Biochemist: The target is the archaeal ParE toxin of the type II toxin-antitoxin system parDE: MLLNIMYEIRSIPLFDDVFSKIIPLNKQDDFKRRILKLSENPYAGKPLGYKYLREIKLDKFRVYYMVFDKEVIVLLITVSDKKTQKKTIDFIKQNTHLFKEIVKNINNKGVM

The starting minibinder is: MLEELKEFFTEDEAEVIYNRYLEAVENGIDKTSVLQLILLLKFYAENVKDPKRRKKAKKKVKEWTEELLEMLEKKEEEEQ

The two are predicted to dock like this:
């Protein structure tokens, strides 16, 4: 039905900082490659109450992201382990408006 | 600001936050940089382990959030 659209993968400092601290160095390249597959299949992750809010499981870790269909962006938000999963999801849901505003401003600067 | 951050966060966390703040100031205060810094502050405050320190950190982050938004508003008014 739709053409195969490639979503742009973007991150924020929160994701970059947590990823670098939590993910073992020897697994970081493999995890980045697996995350980049979201560009072709942004809805591959498990929905977390909203269609646009997803998680993928990479070994014992969870990567959280939002899909923005209009902007054609996947925003990488943060990482957790199993023990902090619920707390992390709650944090993301409480701050959804901030993530949306960030994407709105990126699109205004970077598209044209 | 760095010394205040160390009251609530580890030295490593305080340095990360402070460096992001310096980058935002040096490159000009814009909305994206402010929002990203607010998210970082909120996340680290929520992860403070001691409940009493966590409550104080969250209150301080709320105050810093207001200051950052005031800085952004003032810059936007000056550009008129």
């Amino acid at each position: 039905m739709l053409l195969n659209i490639m979503y742009e993968i973007r991150s924020i400092p929160l994701f970059d900082d947590v990823f670098s601290k939590i993910i073992p160095l020897n697994k970081q390249d493999d995890f980045k490659r697996r995350i980049l597959k979201l560009s072709e299949n942004p809805y591959a992750g498990k929905p977390l109450g909203y269609k646009y809010l997803r998680e993928i499981k990479l070994d014992k870790f969870r990567v959280y992201y939002m899909v923005f269909d209009k902007e054609v962006i996947v925003l990488l938000i943060t990482v957790s382990d199993k023990k902090t999963q619920k707390k992390t999801i709650d944090f993301i849901k409480q701050n959804t408006h901030l993530f949306k505003e960030i994407v709105k401003n990126i699109n205004n600067k970077g598209v044209m | 600001m760095l010394e205040e951050l160390k009251e609530f966060f580890t030295e490593d966390e305080a340095e990360v936050i402070y460096n992001r703040y310096l980058e935002a100031v040096e490159n000009g205060i814009d909305k994206t940089s402010v929002l990203q810094l607010i998210l970082l502050l909120k996340f680290y405050a929520e992860n403070v382990k001691d409940p009493k320190r966590r409550k104080k950190a969250k209150k301080k982050v709320k105050e810093w959030t207001e200051e950052l938004l005031e800085m952004l508003e003032k810059k936007e008014e000056e550009e008129q």

Structural biologist: Every structure here, and every gain, loss or lack of change, is a computed estimate rather than a measurement.

Biochemist: What does R20A+L39M+E46A do to the binder?

Structural biologist: It is predicted to destabilize the complex greatly. Originally, binder R20 rests against target P13, binder L39 sits among target N95, L98 and F99, and binder E46 makes a backbone hydrogen bond with target K87. The variant cannot be placed reliably, so the damaging swap is unclear. The starting design remains the current lead.

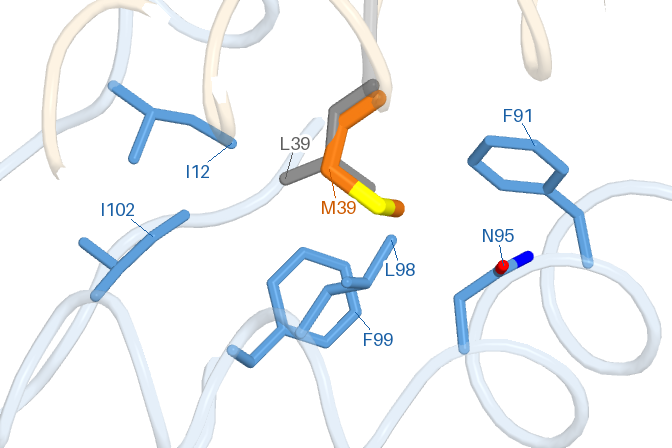
L39M near target I12, F91, N95, L98, F99 and I102, with the old side chain gray, the new one orange and target residues blue. Throughout, dashed lines are the polar contacts of just the one model drawn; the text goes by what most predictions agree on, which may be fewer bonds.

Biochemist: And I38R+L39R+Y44W, all in helix 3?

Structural biologist: Predicted affinity decreases sharply, and no dependable binding arrangement emerges. Binder I38 grazes target L98, and binder Y44 hydrogen bonds to target K21. Arginines at 38 and 39 would bring charge to the greasy surface around L98, a plausible cost.

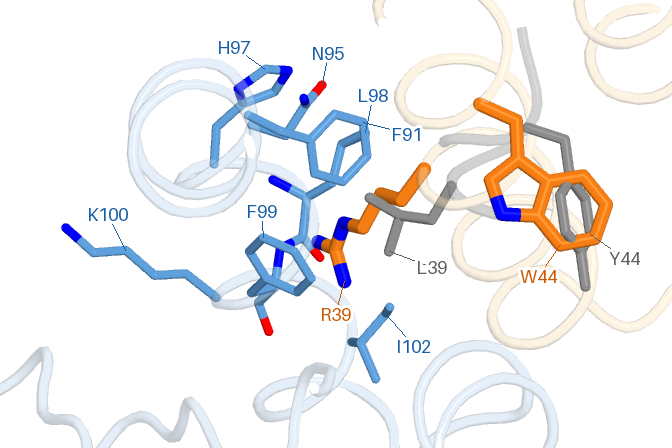
L39R+Y44W laid onto the earlier pose, near target F91, N95, L98 and F99.

Biochemist: What about K31V+F43L+E46K?

Structural biologist: By the model, it is far less likely to bind, and its placement is uncertain. Valine cannot keep binder K31's salt bridge to target E101, and leucine may underfill the space binder F43 occupies between target L14, V18 and F91.

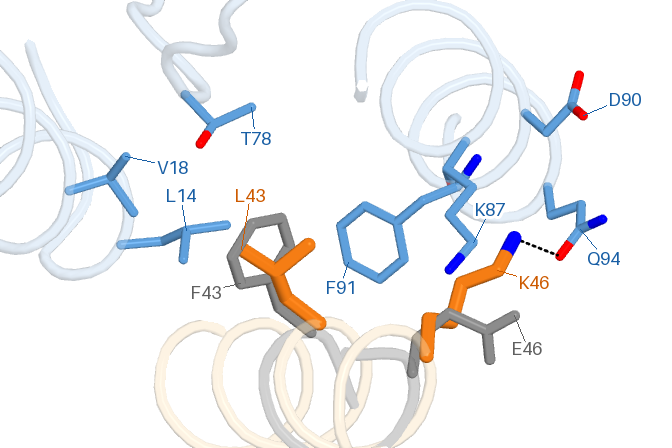
F43L+E46K near target L14, V18, K87 and F91.

Biochemist: How does V16L+R20E+N47M fare?

Structural biologist: It is predicted to bind more tightly and becomes the current lead. In binder helix 2, L16 presses against target D17, which valine hardly reaches, while E20 keeps the contact with target P13. In helix 3, binder M47 lies against target K87, which asparagine only skims. Longer nonpolar side chains may improve the fit, although binder Q36 loses target I102 and binder R54 approaches the like-charged K87.

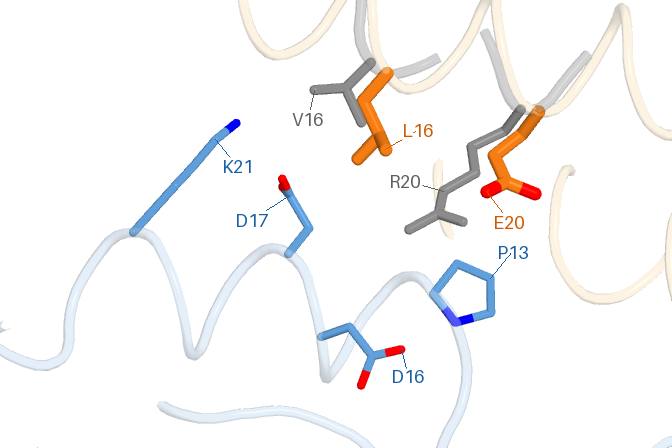
R20E+V16L near target P13, D16, D17 and K21.

Biochemist: From there, what does L35I+Q36D do?

Structural biologist: It is predicted to stabilize the complex, and both swaps carry forward. Binder I35 keeps target E101 and I102 and adds L98, suggesting that its branching suits this patch. Binder D36 still meets target P13, and binder T32 gains a hydrogen bond to target N105. Either swap could be responsible.

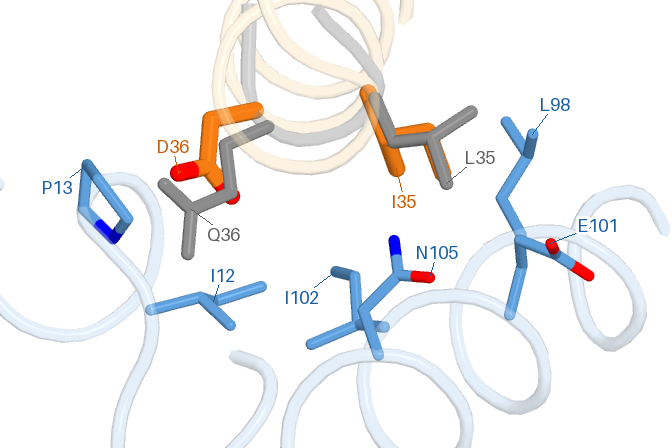
L35I+Q36D near target P13, L98, E101, I102 and N105.

Biochemist: And L40Q+F43I?

Structural biologist: This step is predicted to be strongly deleterious, with no trustworthy structure for the complex. Binder L40 and F43 together cover target P13, L14, V18 and F91. A polar glutamine and a smaller isoleucine probably match that hydrophobic surface poorly.

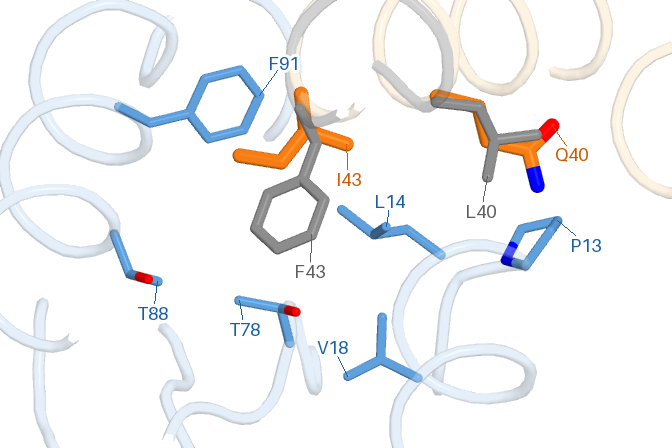
F43I+L40Q near target P13, L14, V18 and F91.

Biochemist: What happens with L16H+L39W+M47F?

Structural biologist: It is predicted to bind more weakly. Yet each new side chain touches more: binder H16 adds target P13, binder F47 adds target T88, and binder W39 reaches beyond target L98 and F99 to I12, L14, I77, F91 and N95. Binder K31 and L40 lose packing against target E101 and P13, respectively, so the bulk may disturb the surrounding fit.

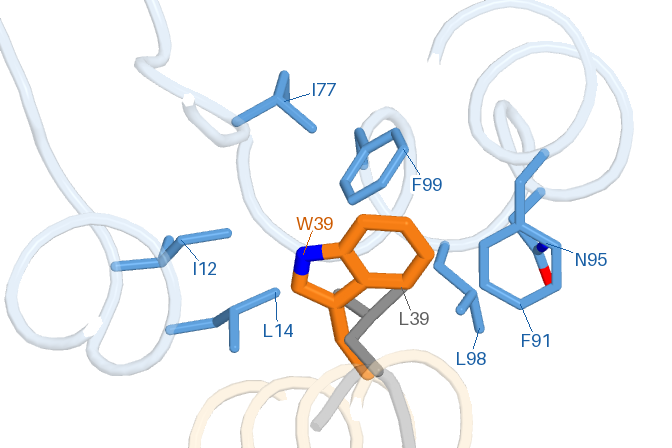
L39W among target I12, L14, I77, F91, N95, L98 and F99.

Biochemist: How about I38M+F43L+Y44I?

Structural biologist: Predicted affinity decreases greatly. Binder M38 gains a firmer contact with target L98, but binder L43 no longer reaches target V18, and binder I44 loses tyrosine's light contacts with target D17, V18 and K21. Removing both rings may leave V18 poorly covered.

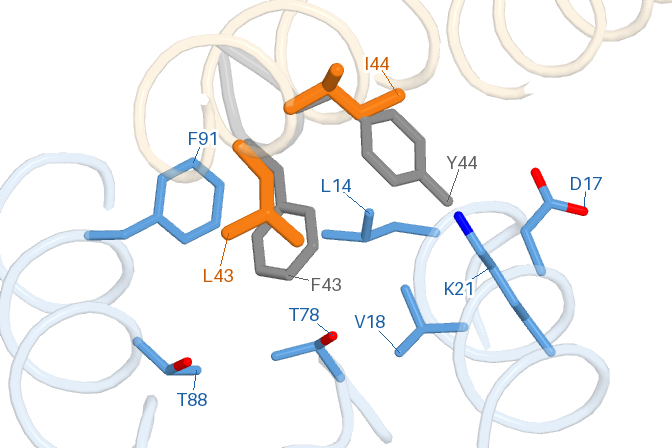
F43L+Y44I near target L14, D17, V18, K21 and F91.

Biochemist: And I35Y+L39N+Y44N?

Structural biologist: That is much less likely to bind, by the model, which finds no convincing placement. Binder I35 and L39 share the hydrophobic patch of target L98, F99 and I102. Tyrosine might crowd it, while asparagine at 39 could bury a polar group without partners.

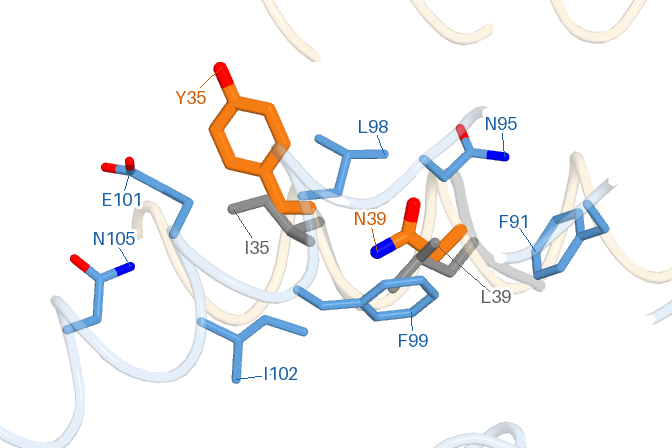
L39N+I35Y laid onto the earlier pose, near target L98, F99, E101 and I102.

Biochemist: What does E13R+F43M give?

Structural biologist: It is predicted to destabilize the complex severely. Binder position 13 only brushes target K21 with either side chain. Binder M43 holds target L14 and F91 but loses V18, as leucine does, and binder M47 loses its packing with target K87. Position 43 seems the likelier cause.

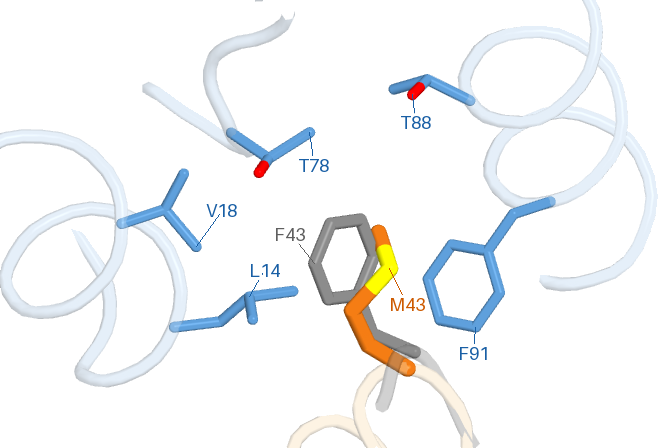
F43M near target L14, V18, T78, T88 and F91.

Biochemist: And E13M+M47S?

Structural biologist: Predicted affinity decreases. Binder position 13 stays peripheral, but serine at 47 appears too short to replace methionine against target T84 and K87. The salt bridge from binder D30 to target K109 also disappears.

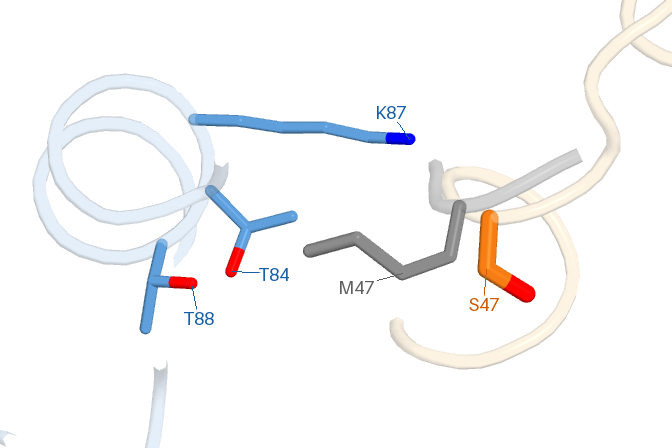
M47S near target T84, K87 and T88.

Biochemist: How does D12F+L40P+F43Y compare with the current lead?

Structural biologist: It is predicted to bind far more weakly. Binder F12 gains packing with target K21, and binder Y43 keeps phenylalanine's contacts while hydrogen bonding to the backbone of target V79. However, binder P40 loses target P13. Proline also lacks the backbone hydrogen a helix needs, so it may strain helix 3.

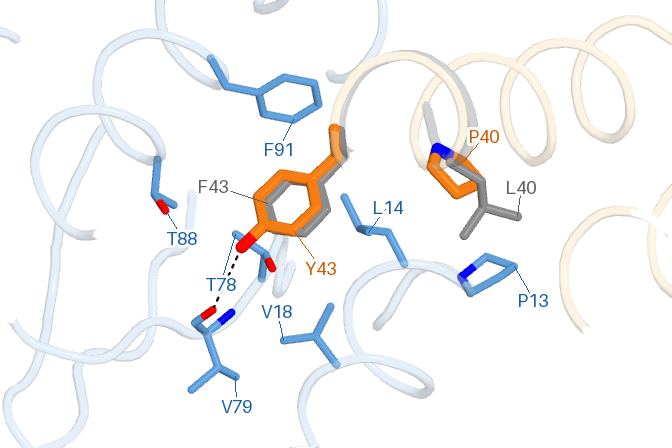
F43Y+L40P near target P13, L14, V18, V79 and F91.

Biochemist: What about L39M+V48L?

Structural biologist: The pair is predicted to be highly deleterious. Binder M39 still meets target L98 and F99, and binder loop position 48 still just grazes target K87. The contacts do not explain this result.

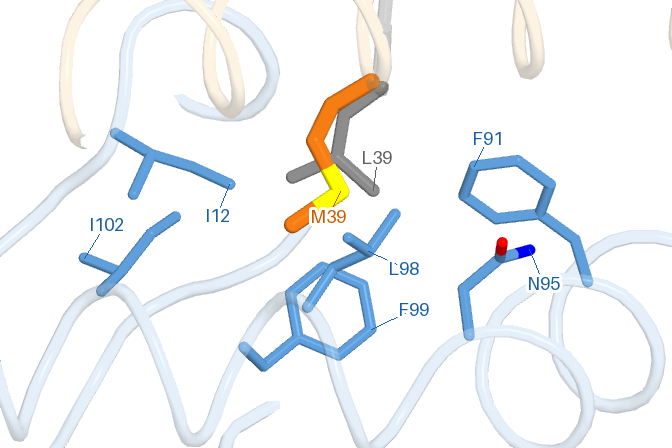
L39M near target F91, N95, L98 and F99.

Biochemist: And I35F+F43Y+M47H?

Structural biologist: It is less likely to bind, by the model. Binder F35 and Y43 keep their predecessors' partners, but binder H47 loses target T84 and hardly reaches K87. Binder K31 also loses its packing and salt bridge with target E101. Either loss could contribute.

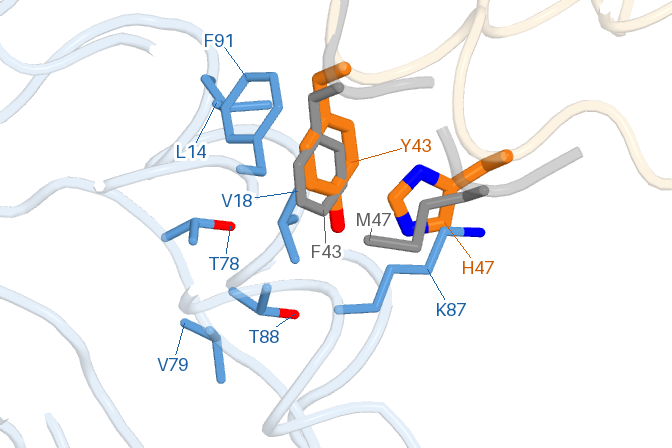
F43Y+M47H near target L14, V18, K87 and F91.

Biochemist: What comes of E13Y+D36T+L40H?

Structural biologist: Predicted affinity decreases steeply. Binder Y13 has no lasting target contact, binder T36 keeps target P13, and binder H40 keeps target P13 and L14 while adding a hydrogen bond to D17. The contacts offer no clear explanation, though burying a polar ring beside L14 may cost more than that bond repays.

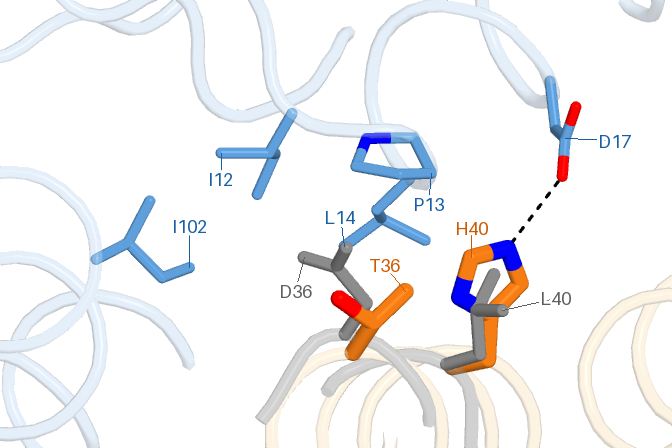
L40H+D36T near target P13, L14 and D17.

Biochemist: And D12S+L16S+V48I?

Structural biologist: This step is predicted to be beneficial, and the variant becomes the current lead. Binder S16 trades leucine's packing against target D17 for hydrogen bonds to both D17 and K21, plausibly a better match for that charged pair. Binder positions 12 and 48 remain marginal contacts. Binder F43, Y44 and M47 gain packing with target T78, V18 and T88, respectively, while binder L40 loses target P13. No swap can take sole credit.

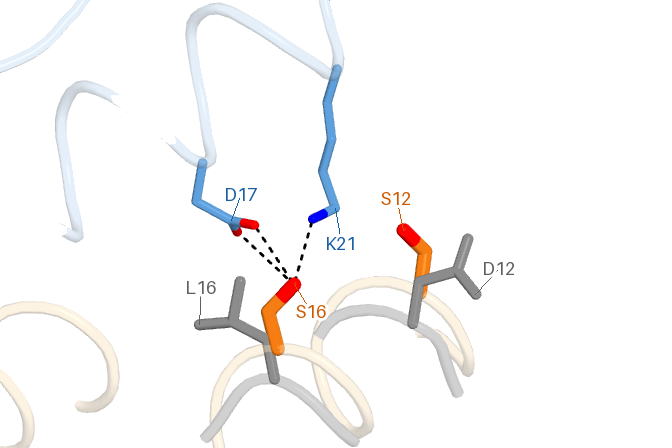
L16S+D12S near target D17 and K21.

Biochemist: From there, what does E20V+L40K+Y44N do?

Structural biologist: It is predicted to destabilize the complex greatly. Binder V20 loses target P13, binder N44 loses tyrosine's hydrogen bond to target D17 and packing with V18, and binder S16 loses its bond to target K21. Binder K40 forms a salt bridge with target D17, but its charge may sit poorly beside target L14.

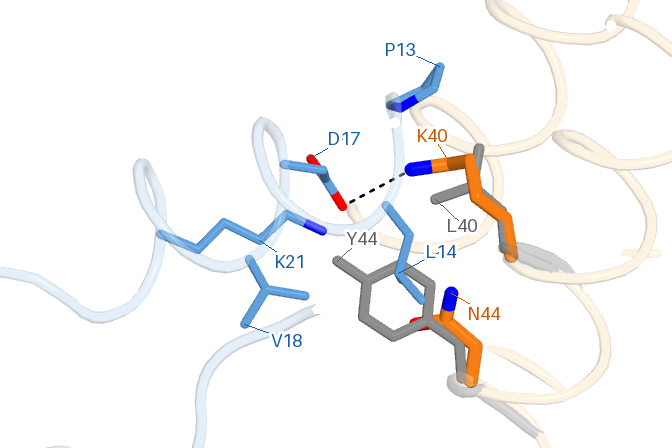
L40K+Y44N near target P13, L14, D17, V18 and K21.

Biochemist: And S16D+E20L+I38L?

Structural biologist: It is predicted to be roughly neutral, so the current lead stays. Binder D16 forms a salt bridge with target K21 but sits near the like-charged target D17. Binder L20 keeps target P13, and binder L38 has no persistent contact. Binder S12 gains a hydrogen bond to K21, while binder F43 loses target T78 and binder Y44 loses target D17 and V18. Gains and losses may cancel.

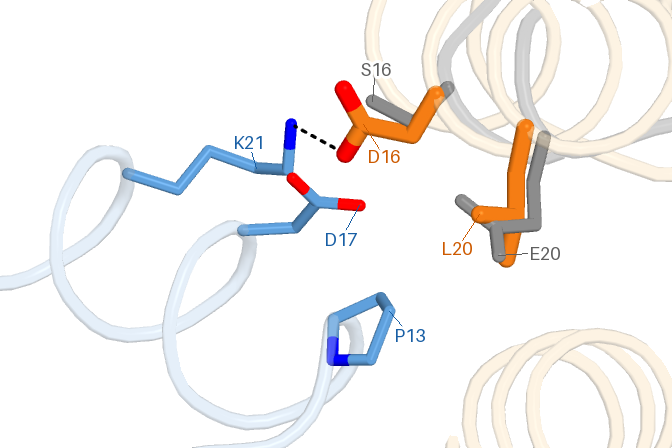
S16D+E20L near target P13, D17 and K21.

Biochemist: Which design is best overall?

Structural biologist: The one carrying D12S+V16S+R20E+L35I+Q36D+N47M+V48I. It has a confidently modelled interface and is predicted to bind far more tightly than the start: MLEELKEFFTESEAESIYNEYLEAVENGIDKTSVIDLILLLKFYAEMIKDPKRRKKAKKKVKEWTEELLEMLEKKEEEEQ

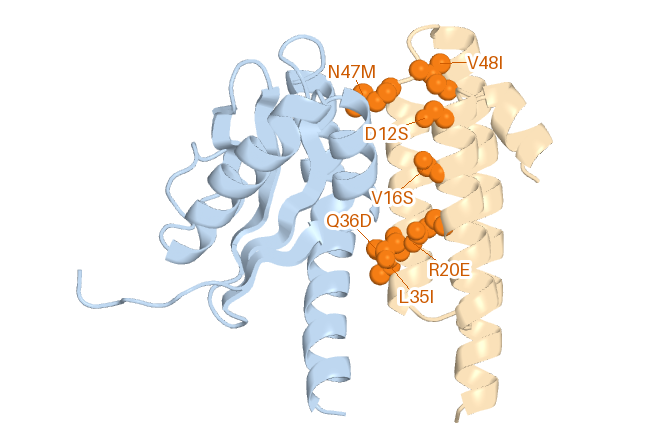
The whole final complex, with the target pale blue, the binder pale orange and side chains that differ from the start as orange spheres.

Biochemist: So what does this target want from a binder?

Structural biologist: The swaps come in groups, so preferences at single positions are inferences. The predictions favor a hydrophobic face on binder helix 3: isoleucine at 35 against target L98 and I102, leucine at 39 against target L98 and F99, leucine at 40 against target L14, and phenylalanine at 43 spanning target L14, V18, T78 and F91. Tyrosine at 44 and methionine at 47 extend that face toward target D17 and K87, respectively.

Around it, they favor polar partners: binder S16 for target D17 and K21, and binder D30, K31, T32 and K42 for target K109, E101, N105 and N95, respectively. They disfavor polar or charged residues at binder positions 39 and 40, proline at 40, nonaromatic replacements at 43 and 44, and a short side chain at 47. Even variants with methionine or tryptophan at 39, or tyrosine at 43, are predicted to bind more weakly, so the predictions favor preserving the shape of this face over simply adding contacts.